# Reshaping a minibinder for a SirA-like domain

Our starting design is a 93-residue helical minibinder. It lies against its target, a SirA-like domain-containing protein from Gammaproteobacteria, mainly through its fourth helix, with help from its third.

Target sequence: MTREVLNARRLLCPLPVIRTQDKVKKMQPGDQLEVICTDPGVMQDIPTWCRINGHKVLELLSGDHEYTVILEVGDDKLNKLPIDLTM

Starting design: SLKRLLGFIDREAKKFPELRPFLERMADIVRRAFAGGGRDPEKYQQELMDVFRDMRSKIPGRLHPAYIIVAVYVMHNLMKAMALMEKLRRANQ

Predicted starting complex, target first:
């Protein structure tokens, strides 16, 4: 299991999510990713993306205009589950 | 491909009528980007970003997951398609 860091500072929505998706595709279940952002929208966006794709949010950190999401990469079968958004 | 991307946009617009005005703007951007042969990718990226920002600010919170799915899919696939078109243009010179 590894822990990696993604610098997504100065990127606006949805770019931090796209960068997270691209990085996670190269990672294994159980690996951890620290995503460092400056757009406060990521505090909602990345957790939502994690829920959709079966990844686990481990920490949400904020301070001094930085917003960091730490996630754990989930199982592949959870990563493909579409969500019915009409609920 | 253009067909796949526009098909996705059409399906999401039928599934979520509240998103239709934004999805139609995305479809217009997608068509123009393909017609331009993948030129000016930064221009079309910015046009999509403007639509996504507007969409996020105006949709009800219950549709935020739909926003994420749409924004990620459309941006990722358009930028990929534009890069491929640029690569093919260079190969034909």
């Amino acid at each position: 299991m590894t822990r990696e860091v993604l610098n997504a500072r100065r990127l606006l929505c949805p770019l931090p999510v796209i960068r997270t998706q691209d990085k996670v595709k190269k990672m294994q279940p159980g690996d951890q990713l620290e995503v460092i952002c400056t757009d406060p929208g990521v505090m909602q966006d990345i957790p939502t993306w994690c829920r959709i794709n079966g990844h686990k949010v481990l920490e949400l950190l904020s301070g001094d205009h930085e917003y960091t999401v730490i996630l754990e990469v989930g199982d592949d079968k959870l990563n493909k589950l579409p969500i019915d958004l009409t609920m | 491909s253009l067909k796949r991307l526009l098909g996705f946009i059409d399906r999401e617009a039928k599934k979520f009528p509240e998103l239709r005005p934004f999805l139609e703007r995305m479809a217009d951007i997608v068509r123009r980007a393909f017609a331009g042969g993948g030129r000016d990718p930064e221009k079309y990226q910015q046009e999509l970003m403007d639509v996504f920002r507007d969409m996020r600010s105006k949709i009800p919170g219950r549709l935020h997951p739909a926003y994420i799915i749409v924004a990620v899919y459309v941006m990722h696939n358009l930028m990929k398609a534009m890069a491929l078109m640029e690569k093919l243009r260079r190969a034909n010179q």

On the binder's third helix, Met49 and Phe52 cover the target loop from Leu12 to Pro14, while Arg56 reaches the target's Gly41, Gln44 and Asp45. Along the fourth, His64, Pro65, Ile68 and Ile69 face the target helix bearing Thr48, Trp49 and Ile52. Farther on, the binder's Ala71, Val72 and Met75 meet the target's Pro14, Val17 and Ile18.

Every structure and every change in binding we discuss is computed, not measured. Each round makes replacements in the binder and compares the result with the parent, the best design up to that point.

## Round 1: R56E+P65S+Y67F

R56E+P65S+Y67F appears, in the prediction, to impair binding severely. The binder's Arg56 forms a salt bridge with the target's Asp45, and glutamate puts a negative charge there instead. Ser65 only grazes the target's Thr48 and Ile52, which proline covers, though Phe67 settles closer to its Cys13. Charge repulsion is a likely culprit, but the replacements act together.

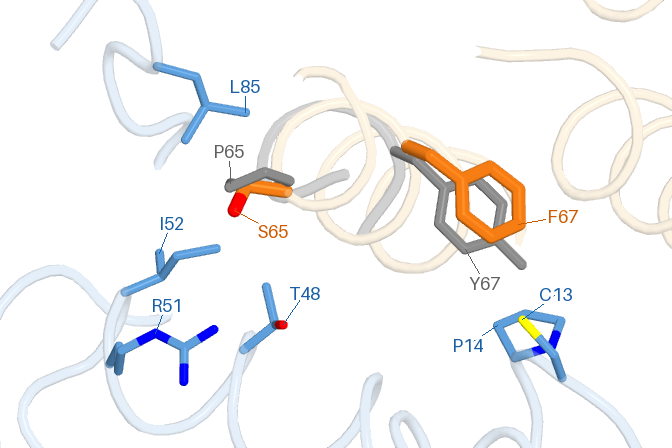
P65S and Y67F near the target's Cys13, Thr48 and Ile52, with old side chains gray, new ones orange and target residues blue. Throughout, dashed lines are the polar contacts of just the one model drawn; the text counts only contacts that most of the models share.

## Round 2: K15R

The predicted effect of K15R on binding, judged against the parent, is neutral. This position in the binder's first helix makes no lasting contact with either side chain, and the positive charge is preserved. We keep the parent.

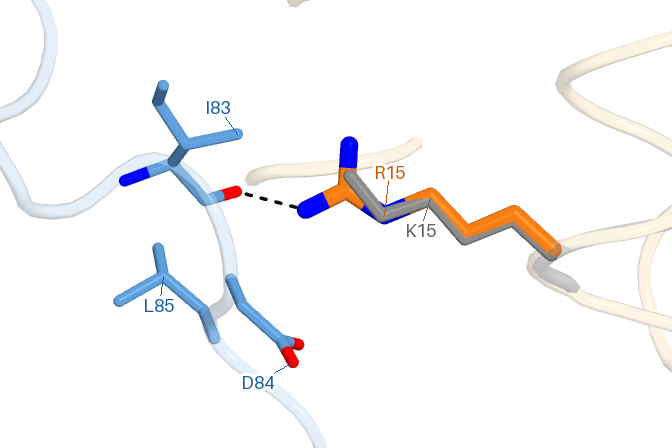
K15R with the target's Ile83, Asp84 and Leu85.

## Round 3: F52Y+R56Y+P65R

Variant F52Y+R56Y+P65R shows a large loss in predicted affinity. In the parent, these positions cover the target's Pro14, pair with its Asp45 and rest on its Thr48 and Ile52. The variant cannot be placed reliably on the target, so we cannot say which of those jobs fails.

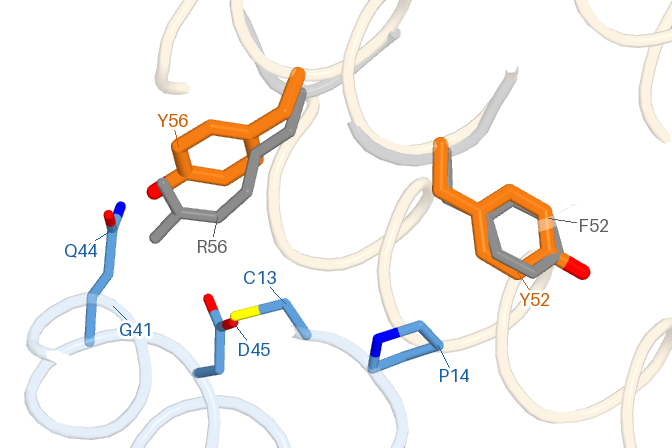
R56Y and F52Y, laid onto the parent's pose, with the target's Pro14, Gln44 and Asp45.

## Round 4: R56Y+Y67A+I69L

R56Y+Y67A+I69L is predicted to impair binding sharply, and its placement is also uncertain. It removes a ring that skims the target's Cys13 and reshapes the side chain against its Ile52 and Leu85. As in the previous round, binder position 56 loses its positive charge, a plausible common cause.

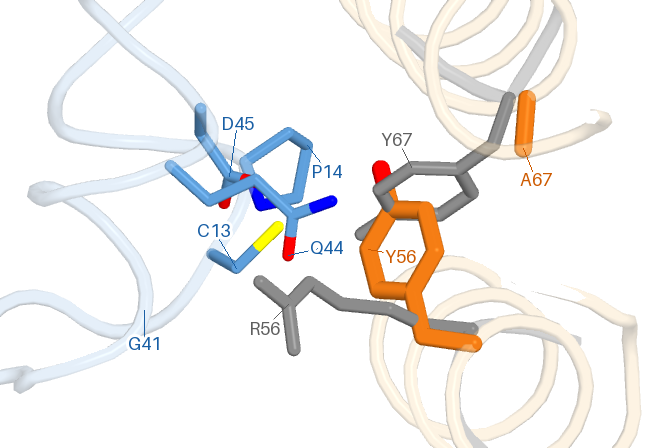
R56Y and Y67A with the target's Cys13, Gln44 and Asp45.

## Round 5: H64Q

The computed effect of H64Q is a reduction in binding. The binder's histidine lies across the target's Gln44, Asp45 and Thr48, hydrogen bonding to the last two. Glutamine keeps only the packing against Gln44. It can form hydrogen bonds in principle, but a flexible chain seems to cover this surface less well than a flat ring.

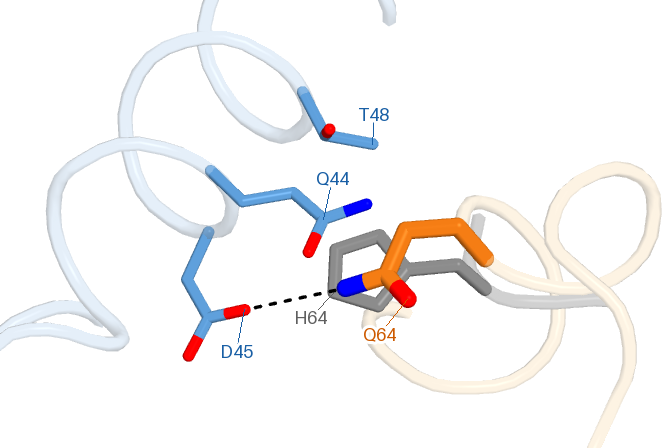
H64Q with the target's Gln44, Asp45 and Thr48.

## Round 6: F16Y

Variant F16Y shows essentially no change in predicted affinity. From a binder loop, phenylalanine leans on Leu85 in the target's tail, while the more polar tyrosine finds no stable partner. That peripheral contact seems to be worth little.

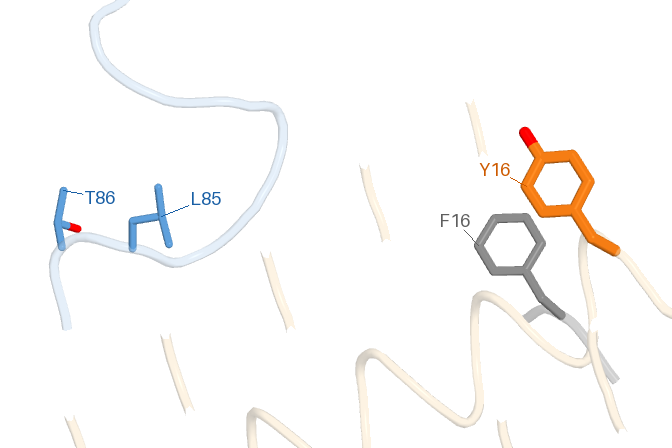
F16Y with the target's Leu85 and Thr86.

## Round 7: F16Y+P65M+H76E

F16Y+P65M+H76E appears to leave modelled binding about where it is. Tyr16 again loses touch with the target. Met65 preserves proline's packing on the target's Thr48 and Ile52. Glu76, replacing a histidine that scarcely reaches the target, hydrogen bonds to its Gln21 but sits near its negative Asp22. Gains and costs may cancel, and the starting design remains our parent.

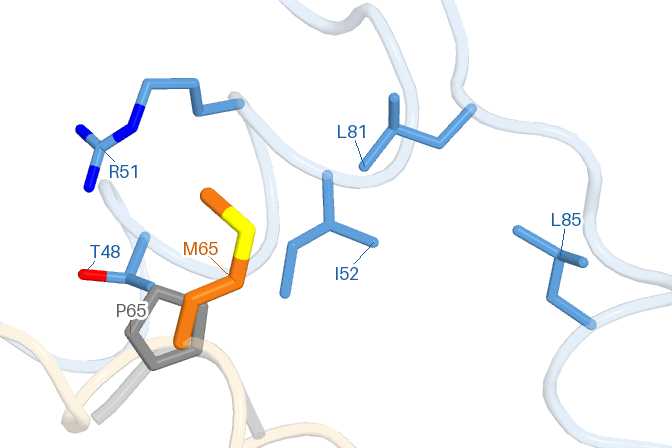
P65M with the target's Thr48, Ile52, Leu81 and Leu85.

## Round 8: R62S+I69T+A71R

The predicted effect of R62S+I69T+A71R is a large reduction in binding, with no dependable placement on the target. The binder's Arg62 only brushes the target, but its Ile69 rests on the target's Ile52 and Leu85, and its Ala71 on Pro14. Threonine adds polarity to a greasy contact, and arginine may crowd the proline. We cannot separate these possibilities.

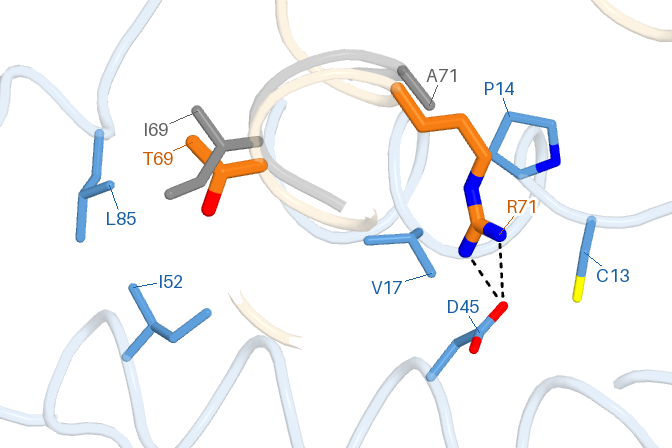
I69T and A71R with the target's Pro14, Val17, Ile52 and Leu85.

## Round 9: V72L

Variant V72L has about the same computed affinity as the parent. Leucine keeps valine's packing on the target's Val17 and Ile18 and extends to its Gln21 and Trp49. There is evidently room for the longer side chain, but touching more of the target brings no predicted benefit here.

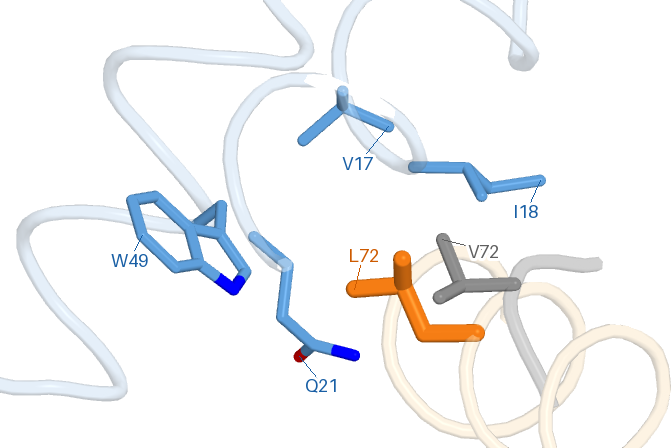
V72L with the target's Val17, Ile18, Gln21 and Trp49.

## Round 10: L63I

L63I is predicted to impair binding. Neither side chain holds a contact with the target, and although the binder's nearby Pro65 loses the target's Leu85, the contacts offer no clear explanation. Isoleucine branches close to the backbone, so it might disturb how the fourth helix sits.

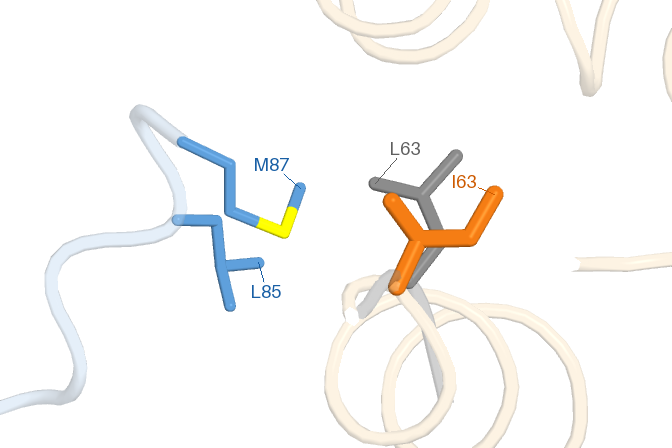
L63I with the target's Leu85 and Met87.

## Round 11: H76K

The predicted effect of H76K, judged against the parent, is an improvement. Histidine here, on the binder's fourth helix, only just reaches the target's Ile18 and Asp22. Lysine is longer and positively charged, and forms a salt bridge with Asp22. That attraction seems to outweigh the repulsion from the target's nearby Lys25. The H76K design becomes our parent.

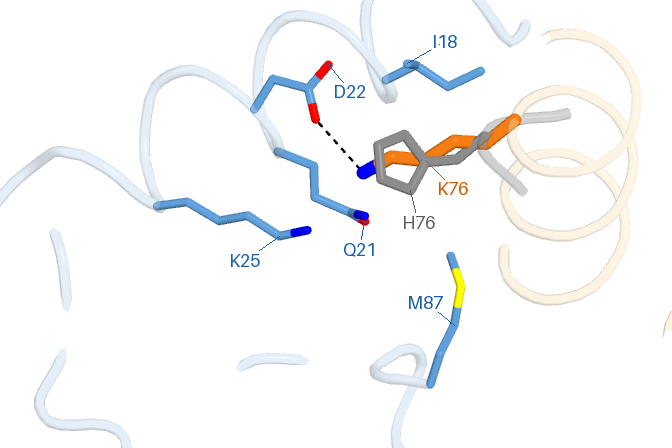
H76K with the target's Ile18, Asp22 and Lys25.

## Round 12: L5F+R56K+P65D

Variant L5F+R56K+P65D shows no real change in predicted affinity. Binder position 5 stays out of contact. Lys56 gives up arginine's hydrogen bond to the backbone of the target's Gly41 but keeps the salt bridge with Asp45. Asp65 trades packing on the target's Thr48 for a salt bridge with its Arg51. Position 56 may need positive charge more than arginine specifically, though Asp65 could be compensating.

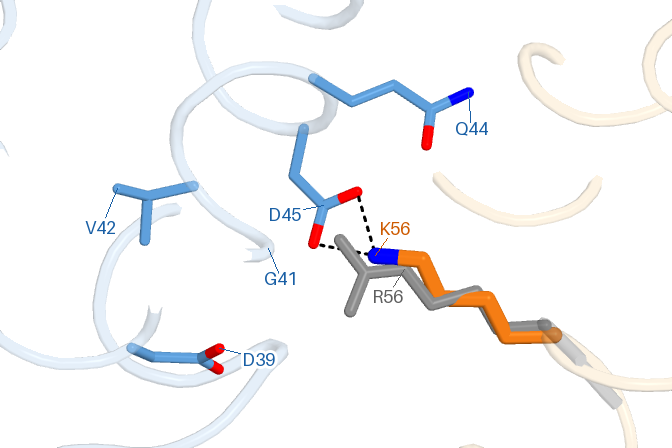
R56K with the target's Gly41, Gln44 and Asp45.

## Round 13: K15R

K15R, now made alongside Lys76, appears to have no effect on computed binding. The binder's lysine and arginine again both lack a lasting partner on the target, and we leave this replacement behind.

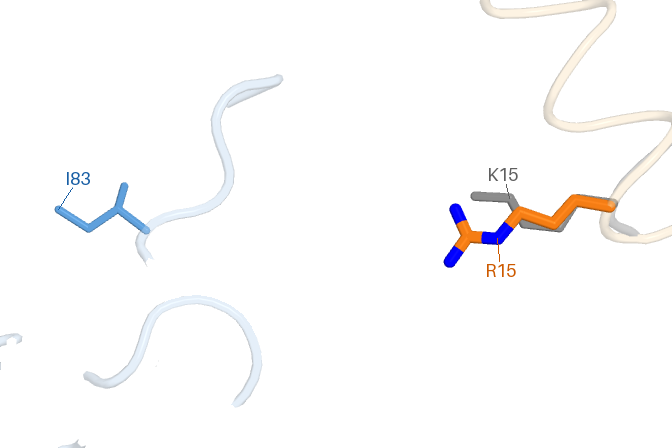
K15R with the target's Ile83.

## Round 14: I69F+V72Y+M75W

The modelled effect of I69F+V72Y+M75W is a reduction in binding. Tyr72 gains hydrogen bonds to the target's Asp22 and Lys25 but leaves Val17, and Trp75 shifts from the target's Pro14 to Leu15. Phe69 loses isoleucine's contacts altogether. The binder's His64 also loses part of its hold, suggesting that the bulky rings together unseat the helix.

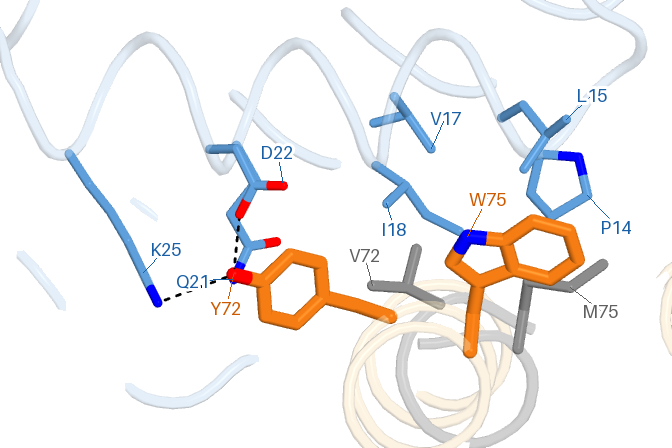
V72Y and M75W with the target's Leu15, Ile18, Asp22 and Lys25.

## Round 15: K80P

Variant K80P shows little change in predicted affinity. The binder's position 80 lies beyond the main contact stretch and engages the target with neither side chain. Proline usually disrupts a helix, so this outcome is no assurance that the binder's stability is unharmed.

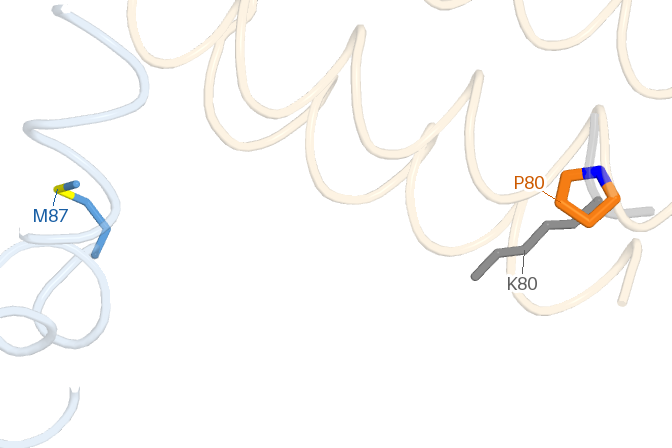
K80P with the target's Met87.

## Round 16: I69V

I69V is predicted to have no appreciable effect on binding. The shorter valine lets go of the target's Ile52 but still rests on its Leu85. A slight trim seems tolerable, perhaps because the binder's Pro65 and Ile68 also cover Ile52. The parent stays.

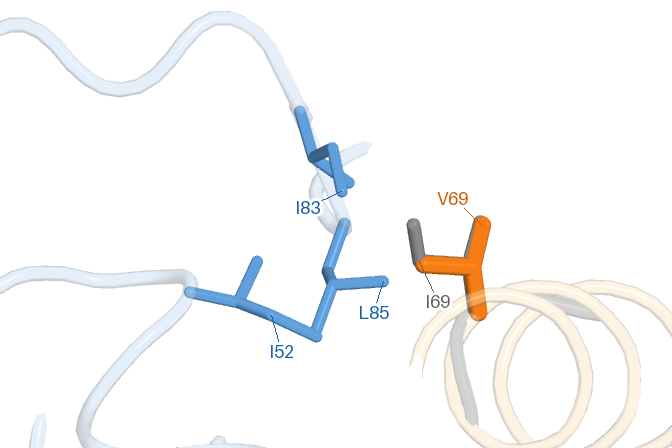
I69V with the target's Ile52, Ile83 and Leu85.

## Round 17: R56L

The computed effect of R56L is a large reduction in binding. Leucine can supply neither the salt bridge to the target's Asp45 nor the hydrogen bond to its Gly41 backbone, and it hardly reaches Asp45 at all. This round isolates binder position 56, supporting our suspicion that it needs a long, positively charged side chain.

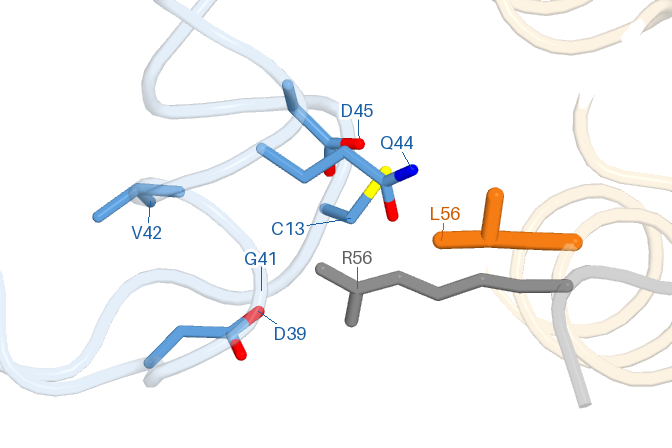
R56L with the target's Gly41, Gln44 and Asp45.

## Round 18: R56E+I68H+A71N

Variant R56E+I68H+A71N shows a steep loss in predicted affinity, and no trustworthy complex emerges. Besides reversing the charge facing the target's Asp45, it puts polar groups where the binder's Ile68 packs against Thr48, Trp49 and Ile52 and its Ala71 meets Pro14. Losing Arg56 could be enough, so we learn little about the other two replacements.

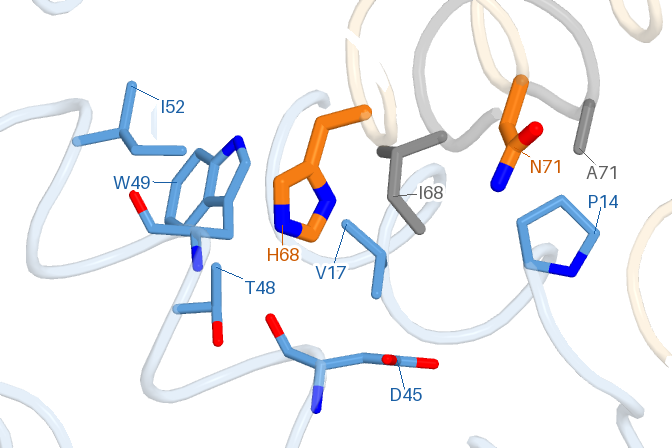
I68H and A71N with the target's Pro14, Thr48, Trp49 and Ile52.

## Round 19: G36A+H64F+A71T

G36A+H64F+A71T appears to improve predicted binding. Phe64 gives up histidine's hydrogen bonds but still covers the target's Gln44, Asp45 and Thr48. Set beside H64Q, this suggests that the ring matters more than its polarity. Thr71 keeps alanine's contact with the target's Pro14. Ala36 makes no contact, though alanine may steady the binder's second helix. We carry all three forward without being able to credit any one.

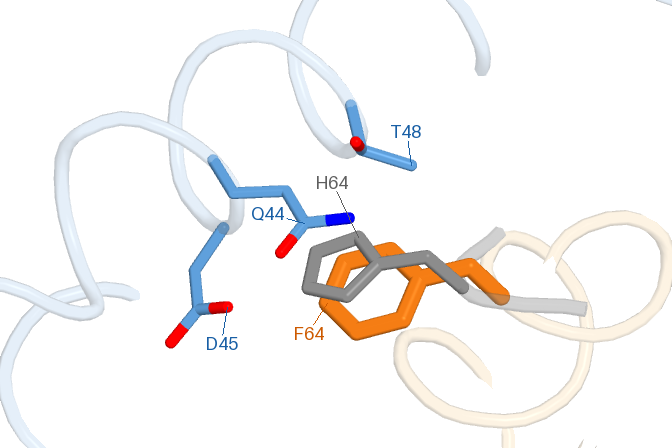
H64F with the target's Gln44, Asp45 and Thr48.

## What this target wants

The best design overall carries G36A+H64F+A71T+H76K. It is predicted to bind better than the starting design, and its interface is modelled with confidence.

Final design: SLKRLLGFIDREAKKFPELRPFLERMADIVRRAFAAGGRDPEKYQQELMDVFRDMRSKIPGRLFPAYIIVTVYVMKNLMKAMALMEKLRRANQ

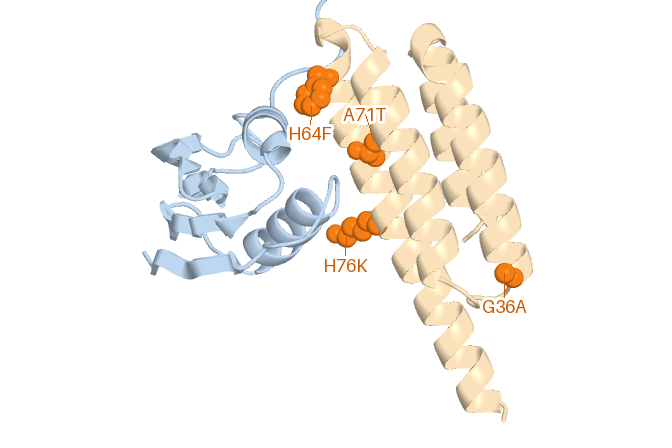
The final complex, with the target pale blue, the binder pale orange and side chains that differ from the start shown as orange spheres.

The predictions favor a largely nonpolar binder face, with positive charges placed against the target's aspartates. The clearest requirement is at binder position 56, opposite Asp45: arginine serves, lysine holds up in one combination, and every variant without the charge fares far worse. Lysine at position 76, pairing with the target's Asp22, is the only replacement predicted to help on its own.

Between those charges, the predictions favor a ring at binder position 64, either histidine or phenylalanine, over glutamine. The binder's Ile68, against the target's Trp49 and Ile52, stays in place, as do Phe52 and Met75 over its Pro14, though none is tested alone. Modest aliphatic side chains suit position 69, with isoleucine or valine, and position 72, with valine or leucine. Position 71 accommodates alanine or threonine, while position 65 accepts proline and, in combinations, methionine or aspartate.

Above all, the predictions argue against removing the charge at binder position 56. They also discourage loading positions 69, 72 and 75 with aromatic rings all at once, and putting isoleucine at position 63, where even a residue that does not touch the target seems to matter.